# An antibody Fv against a WxcM-like domain

A lysine on a surface loop of the WxcM-like domain-containing protein from Prevotellaceae offers an antibody two things: a charged tip for pairing and a hydrocarbon stem for packing. Nearby lie a short strand and an exposed phenylalanine. All structures and binding outcomes described here are computer predictions, not measurements.

Target: MEKKEEIILLPKIFDPRGSLTVTEEMKNIPFHIHRVEYLYGICQGKELEKYTEKESYKFYVALSGSFRITIQEDDDTKRDYMLNRPYQGLLIQGDTHYSIHDFSNGVVCLEIE

Starting antibody: VH: QVQLQQSDAELVKPGASVKISCKASGYLLNFLIMHWAKQKPEQGLEWIGYIDADSGETKYNEKFKGKATLTADKSSSTAYMQLNSLTSEDSAVYFCKRQGSIHWGQGTTLTVSS VL: DIQMTQSPASLSVSVGETVTITCRASENIDYNLAWYQQKQGKSPQLLVYAADDLIDGVPSRFSGSGSGTQYSLKINSLQSEDFGSYYCQHEYNYPLTFGGGTRLEIK

Computed backbone of the complex, before any changes:
Amino acid sequence: MEKKEEIILLPKIFDPRGSLTVTEEMKNIPFHIHRVEYLYGICQGKELEKYTEKESYKFYVALSGSFRITIQEDDDTKRDYMLNRPYQGLLIQGDTHYSIHDFSNGVVCLEIE
Amino acid sequence: QVQLQQSDAELVKPGASVKISCKASGYLLNFLIMHWAKQKPEQGLEWIGYIDADSGETKYNEKFKGKATLTADKSSSTAYMQLNSLTSEDSAVYFCKRQGSIHWGQGTTLTVSS
Amino acid sequence: DIQMTQSPASLSVSVGETVTITCRASENIDYNLAWYQQKQGKSPQLLVYAADDLIDGVPSRFSGSGSGTQYSLKINSLQSEDFGSYYCQHEYNYPLTFGGGTRLEIK
């Protein structure tokens, strides 16, 4: 069975004032952006159970700190991804069950859909 | 994960044209920017250009303008590179790579033989 | 076009040694440099992104460093599976030129 998720490396543009990373619909991610959410102030040990609907996408980036996404493929198959860089995201295709956990202190978890 | 499957090796005569394909497998991921590179034995890697499968926009290394033509079919998740007026200098392995992906295609070996 | 000068062109080294491969860009590329490993007959494999960011799954004996026009890939305590060719590539602007490559051979 083909994987429904992929790590995407985004451009990291250096500037003396700080680095810039761009996410652009239909360039870096294969969908039109309808919603941008970011989760912050997360209690230590929090775990989120998530599902991406059929015909939809989710894209996750750690804007600061880190978190982990575990993809549940079937009863006994899991794949685990650490997100800890603002220029690295996890693209998740529709009809996918996953959990988000291991949030670091001060994390900002970006979700684009 | 997205995998890139390139077409089979080609043996062709000088002066001919060839069209190399690169099919992205992976549900709904295949309409991003596709890059192409050339690798001759003993000469390393050269970037050829890219195609944006959604808009049709292309960018070419000037060295390959007129030699390579990049196209894409978004509906089949396939990018193509046509090489024209082939000479022995075009004998190489050609790779595709989707922008942002860590994975390359497996390579297509082109042999131009007189 | 930005030229990438990679050195050395080849090395013969023993398992356990430390190796440094360098790439010099003709212009500032501002950390926009990738390192690849390529085994005989295979596709390039990304090792380092953005000059110093080690790709997940790559052994920690690999490290990238540098800034401006000068960049290096270091392999500590070389293992037998590390032989092959290594390439740098800048991603600062088009064309995305590669270094000439380094063939790493195990004695």

Numbering runs sequentially along each chain, and residues without a heavy-chain or light-chain label belong to the target.

The loop lysine, Lys27, forms a salt bridge with heavy-chain Asp52. Along the strand, heavy-chain Arg98 and Ser101 engage Glu6, while heavy-chain Gly100 bonds backbone to backbone with Leu9. The light chain covers Phe14, Arg85 and Tyr87. This design is the first lead.

## Round 1: heavy-chain arginine 98 to tyrosine, light-chain alanine 50 to valine

Together these substitutions are expected to reduce affinity, and the starting design stays. No reliable binding pose emerges. Tyrosine cannot reproduce the arginine's salt bridge with Glu6, and valine adds bulk where alanine grazed Lys12. Either could be responsible.

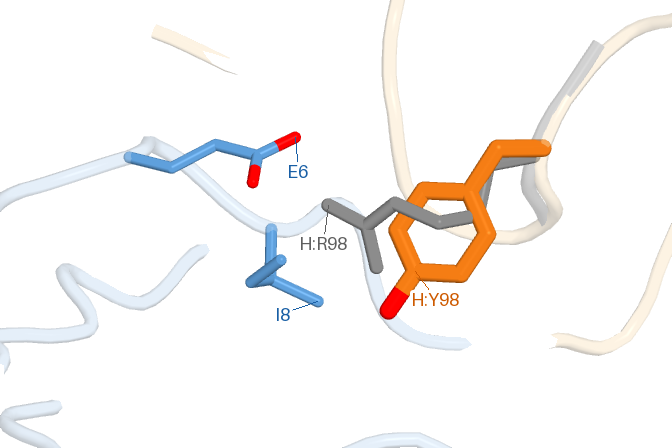
Heavy-chain arginine 98 to tyrosine near Glu6 and Ile8, with the old side chain gray, the new one orange and target residues blue. Each close-up shows one of several predicted models, with close polar atoms joined by dashes; the text counts only contacts that most of the models share.

## Round 2: heavy-chain tyrosine 27 to arginine, light-chain proline 95 to isoleucine

This pair is expected to enhance affinity and becomes the current lead. The tyrosine hydrogen-bonded to Glu55 and Gln93, whereas the arginine only brushes Gln93. Light-chain position 95 makes no lasting contact in either form.

Heavy-chain Leu28, Leu29 and Leu32 also give up contacts, but heavy-chain Ile33 gains packing and a backbone hydrogen bond with Lys27, and heavy-chain Gln99 meets Asn28. The benefit may come from this reseating against the target's loop.

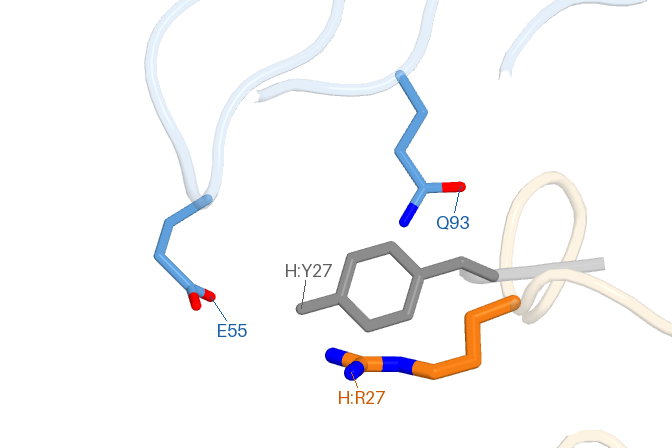
Heavy-chain tyrosine 27 to arginine, with Glu55 and Gln93.

## Round 3: light-chain tyrosine 31 to glutamine and asparagine 32 to glutamine

Affinity is expected to rise, and both glutamines are carried forward. Light-chain Gln31 packs against Phe14 as the tyrosine did. Light-chain Gln32 rests on Ile13, where the shorter asparagine only skimmed Pro11 and Lys12. The extra methylene plausibly supplies useful reach, though neither substitution is tested alone.

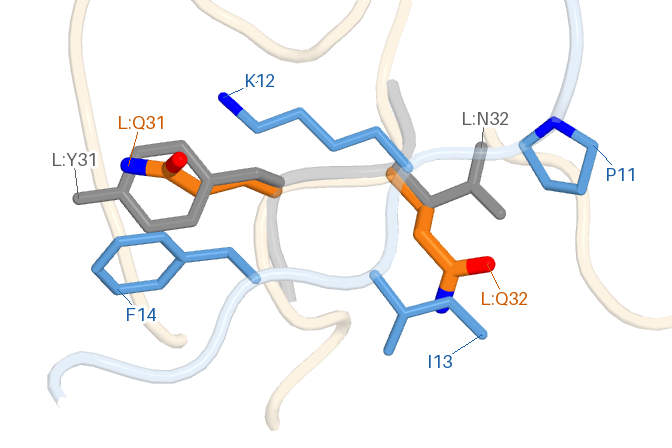
The two light-chain glutamine substitutions beside Pro11, Lys12, Ile13 and Phe14.

## Round 4: heavy-chain phenylalanine 31 to leucine

Predicted affinity is about the same, so the current lead stands. Leucine loses the ring's packing against Met26 and Pro30, and the backbone bond from heavy-chain Ile33 to Lys27 disappears. New contacts of heavy-chain Leu28 with Lys4, Glu5 and Glu6 may compensate.

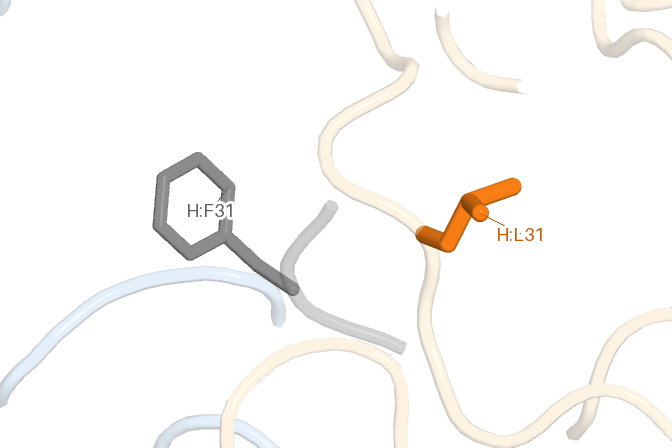
Heavy-chain phenylalanine 31 to leucine, with the old binder laid onto the new pose.

## Round 5: light-chain aspartate 30 to tyrosine and glutamine 31 to lysine

Little change in affinity is expected, and neither substitution is kept. The tyrosine preserves the aspartate's packing on Ile13 and Phe14 and its backbone bond to Phe14. The lysine lies against Phe14 like the glutamine before it. Quite different side chains apparently serve here.

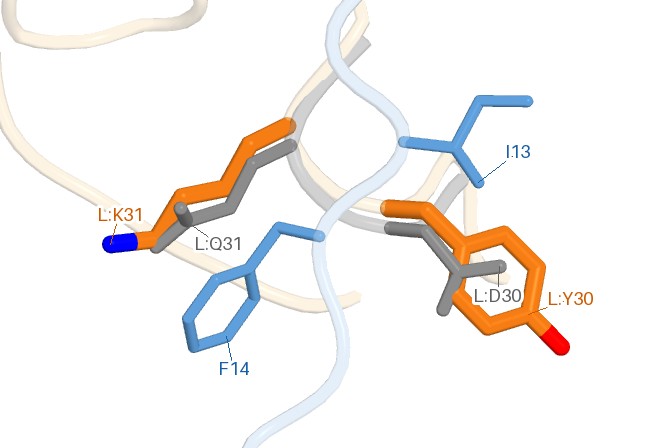
Light-chain aspartate 30 to tyrosine and glutamine 31 to lysine, beside Ile13 and Phe14.

## Round 6: light-chain aspartate 30 to glycine

Glycine is expected to leave affinity much as it is, and the current lead remains. Packing on Ile13 and Phe14 vanishes with the side chain, but the backbone bond to Phe14 survives. The aspartate side chain seems to offer little net benefit.

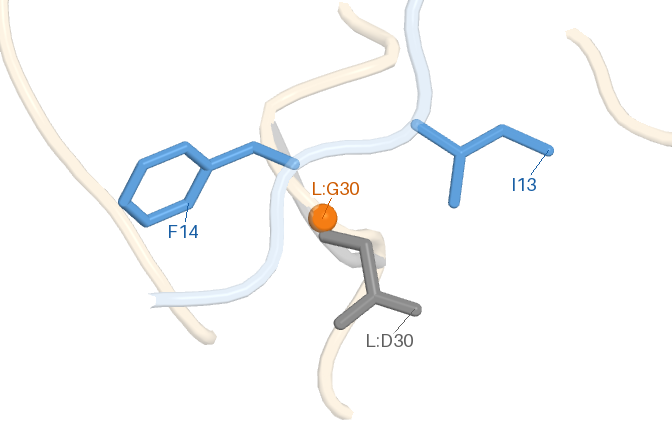
Light-chain aspartate 30 to glycine, beside Ile13 and Phe14.

## Round 7: heavy-chain isoleucine 33 to threonine and aspartate 54 to lysine

The combination is expected to reduce affinity and is dropped. Threonine hydrogen-bonds to the backbone of Lys27 but loses the isoleucine's packing there. The new lysine contacts Met26, as the aspartate did, and heavy-chain Leu28 gains a contact with Glu6. Lost nonpolar contact or added positive charge near Lys27 could account for the decline.

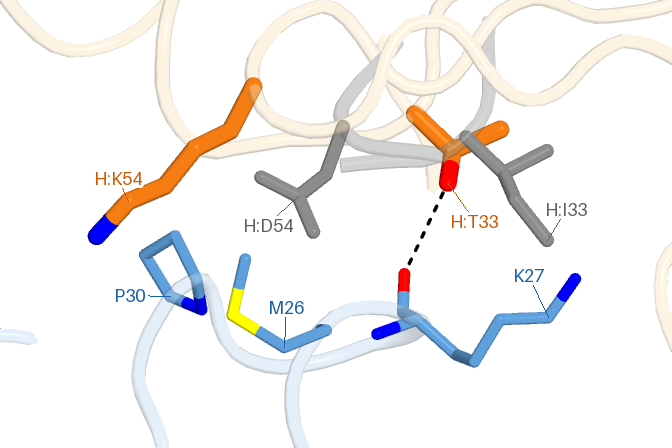
Heavy-chain isoleucine 33 to threonine and aspartate 54 to lysine, with Met26, Lys27 and Pro30.

## Round 8: heavy-chain isoleucine 33 to leucine, light-chain tyrosine 94 to serine

A large drop in affinity is expected, and the pair is discarded. The model cannot place this antibody with confidence. In the current lead both original residues press against Lys27, and the tyrosine also packs against and hydrogen-bonds to Glu24. This round cannot separate their contributions.

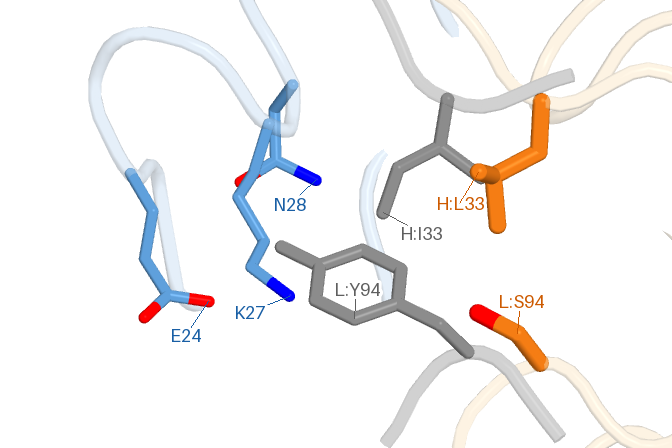
Heavy-chain isoleucine 33 to leucine and light-chain tyrosine 94 to serine, with Glu24, Lys27 and Asn28.

## Round 9: heavy-chain phenylalanine 31 to threonine

With threonine, predicted affinity holds roughly level, and the current lead is unchanged. Like leucine, it makes no persistent target contact. The ring's packing on Met26 and Pro30 therefore appears dispensable.

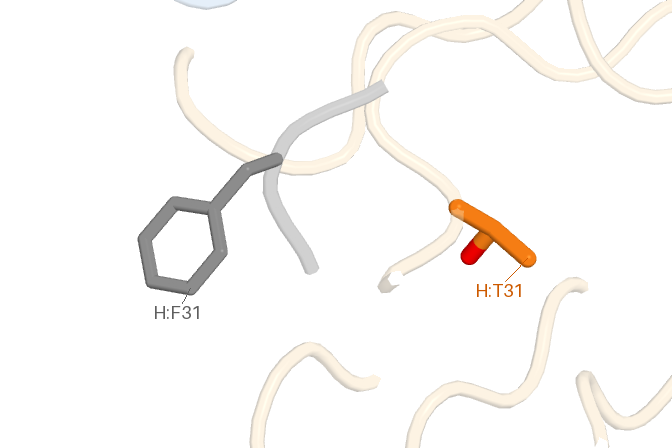
Heavy-chain phenylalanine 31 to threonine, with the old binder laid onto the new pose.

## Round 10: light-chain aspartate 30 to lysine

Lysine is expected to enhance affinity and joins the current lead. It makes the same packing contacts with Ile13 and Phe14 and the same backbone bond, so contacts do not explain the gain. Since glycine brought no benefit, removing the acid seems insufficient. The positive charge or long flexible stem may help.

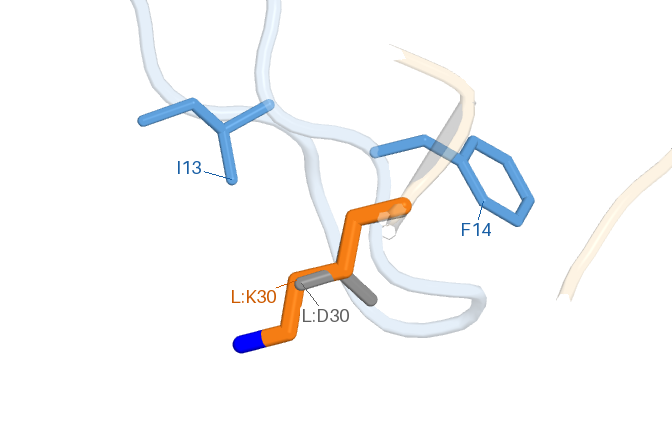
Light-chain aspartate 30 to lysine, beside Ile13 and Phe14.

## Round 11: heavy-chain glycine 100 to tryptophan

This substitution is expected to reduce affinity sharply and is not adopted. Tryptophan packs against Ile8, Asn28, Ile29 and Pro30 and bonds to the backbone of Lys27. However, the backbone bond to Leu9 is lost, and heavy-chain Leu32 and Ile33 lose packing on the loop. Glycine probably permits a close approach that the added contacts cannot replace.

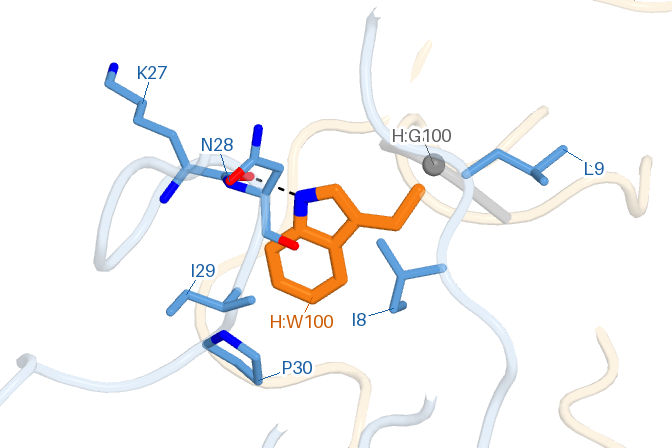
Heavy-chain glycine 100 to tryptophan, amid Ile8, Leu9, Lys27, Asn28, Ile29 and Pro30.

## Round 12: heavy-chain glycine 100 to arginine, light-chain aspartate 53 to leucine

Expected affinity falls steeply, leaving the current lead in place. Arginine reaches Pro11 but forfeits the Leu9 backbone bond, and heavy-chain Ser101 releases Glu6. Leucine still touches Tyr87, without the aspartate's hydrogen bond to it or salt bridge to Arg85. Both polar anchors are disturbed, so the cost cannot be assigned to one.

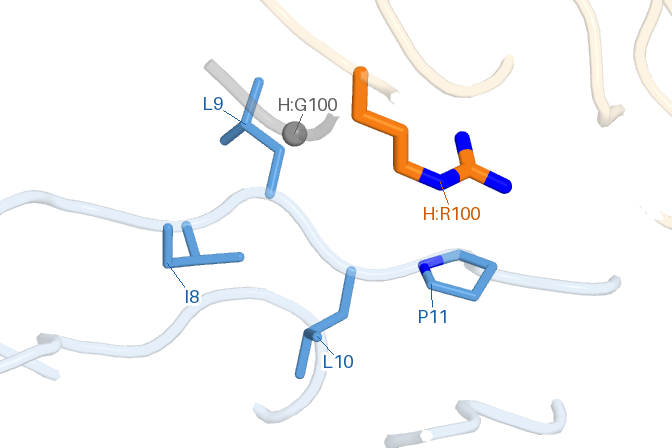
Heavy-chain glycine 100 to arginine, with Ile8, Leu9, Leu10 and Pro11.

## Round 13: heavy-chain phenylalanine 31 to leucine and isoleucine 33 to leucine

The two leucines are expected to have little effect on affinity and are not retained. Heavy-chain Leu31 again leaves Met26 and Pro30. Heavy-chain Leu33 keeps the packing on Lys27, though not the backbone bond. This tolerance points toward the light-chain serine as the trouble in round 8.

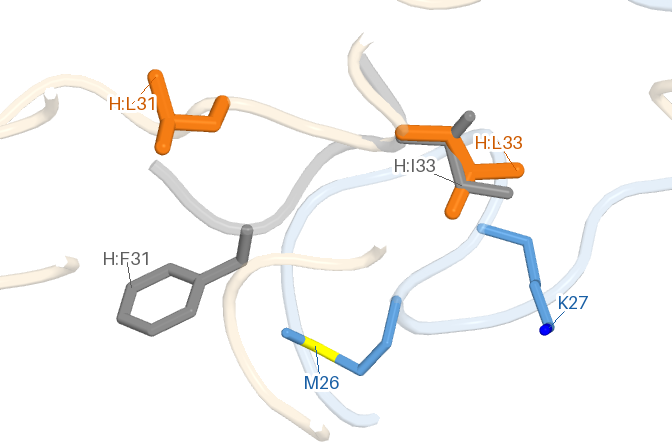
Heavy-chain phenylalanine 31 and isoleucine 33 to leucine near Met26 and Lys27, with the old binder laid onto the new pose.

## Round 14: heavy-chain leucine 32 to alanine

Alanine is expected to enhance affinity, giving a new current lead. Leucine lay against Asn28, Ile29 and Pro30, whereas alanine sits on Met26 and Lys27. Heavy-chain Phe31 leaves Met26, but heavy-chain Leu29 gains a backbone hydrogen bond to Gln93, and heavy-chain Arg27 and Ile102 reach Lys4 and Ile7 respectively. A smaller side chain seems to let the surrounding loops settle better.

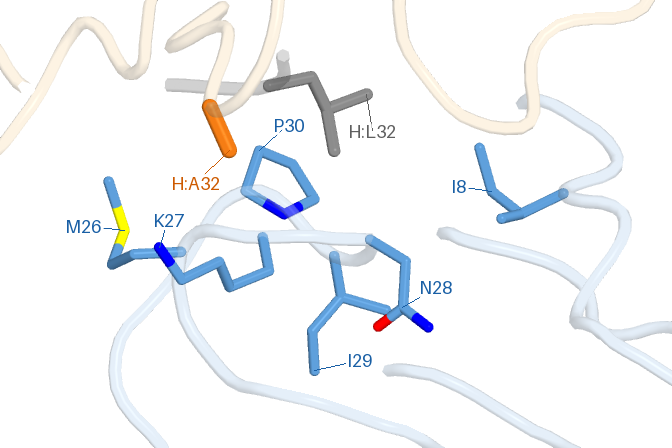
Heavy-chain leucine 32 to alanine, with Ile8, Met26, Lys27, Asn28, Ile29 and Pro30.

## Round 15: heavy-chain alanine 32 to lysine

Here the prediction is reduced affinity, so alanine stays. Lysine only grazes the stretch from Met26 to Pro30, and heavy-chain Leu29 loses its bond to Gln93. Renewed bulk probably undoes the close fit, and a positive charge near Lys27 may add to the cost.

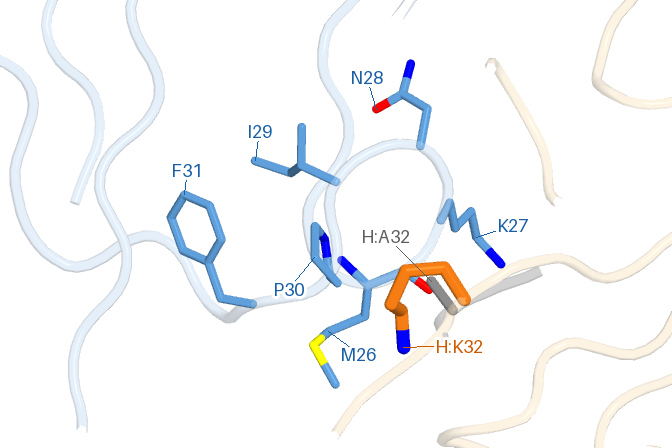
Heavy-chain alanine 32 to lysine, beside the target segment from Met26 to Phe31.

## Round 16: light-chain tyrosine 94 to serine

On its own, serine is expected to reduce affinity greatly, and it is rejected. The hydrogen bond to Glu24 and the packing on Glu24 and Lys27 all disappear, as does the bond from heavy-chain Leu29 to Gln93. New packing on Tyr57 and Met26 by the heavy chain does not compensate. Serine has a hydroxyl but evidently lacks the ring's reach and surface, consistent with round 8.

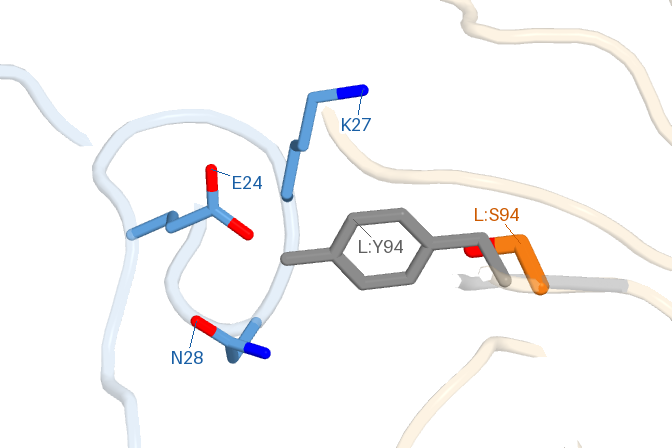
Light-chain tyrosine 94 to serine, with Glu24, Lys27 and Asn28.

## What the target asks of a binder

The best design is that of round 14, with a confidently modelled interface and far better predicted binding than the start. It carries heavy-chain Arg27 and Ala32 with light-chain Lys30, Gln31, Gln32 and Ile95.

Final antibody: VH: QVQLQQSDAELVKPGASVKISCKASGRLLNFAIMHWAKQKPEQGLEWIGYIDADSGETKYNEKFKGKATLTADKSSSTAYMQLNSLTSEDSAVYFCKRQGSIHWGQGTTLTVSS VL: DIQMTQSPASLSVSVGETVTITCRASENIKQQLAWYQQKQGKSPQLLVYAADDLIDGVPSRFSGSGSGTQYSLKINSLQSEDFGSYYCQHEYNYILTFGGGTRLEIK

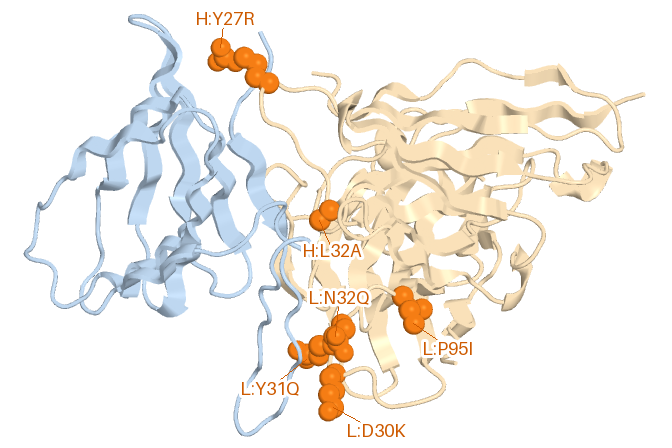
The final complex, with the target pale blue, the antibody pale orange and side chains that differ from the start as orange spheres.

Around Lys27, the predictions favor tyrosine at light-chain 94, which also bonds to Glu24, a small residue at heavy-chain 32 and an aliphatic one at heavy-chain 33. Heavy-chain Asp52 and Glu57 pair with the lysine's charge.

Along the strand, they favor glycine at heavy-chain 100 for the backbone bond to Leu9. Heavy-chain Arg98 and light-chain Asp53, the partners of Glu6 and Arg85, seem worth preserving, although each was replaced only alongside another substitution. At Ile13 and Phe14, the preferred light-chain arrangement is Lys30 followed by two glutamines. Heavy-chain position 31 is permissive.

The changes to avoid are bulk at heavy-chain 100 or 32, loss of the ring at light-chain 94 and, more tentatively, added positive charge near Lys27.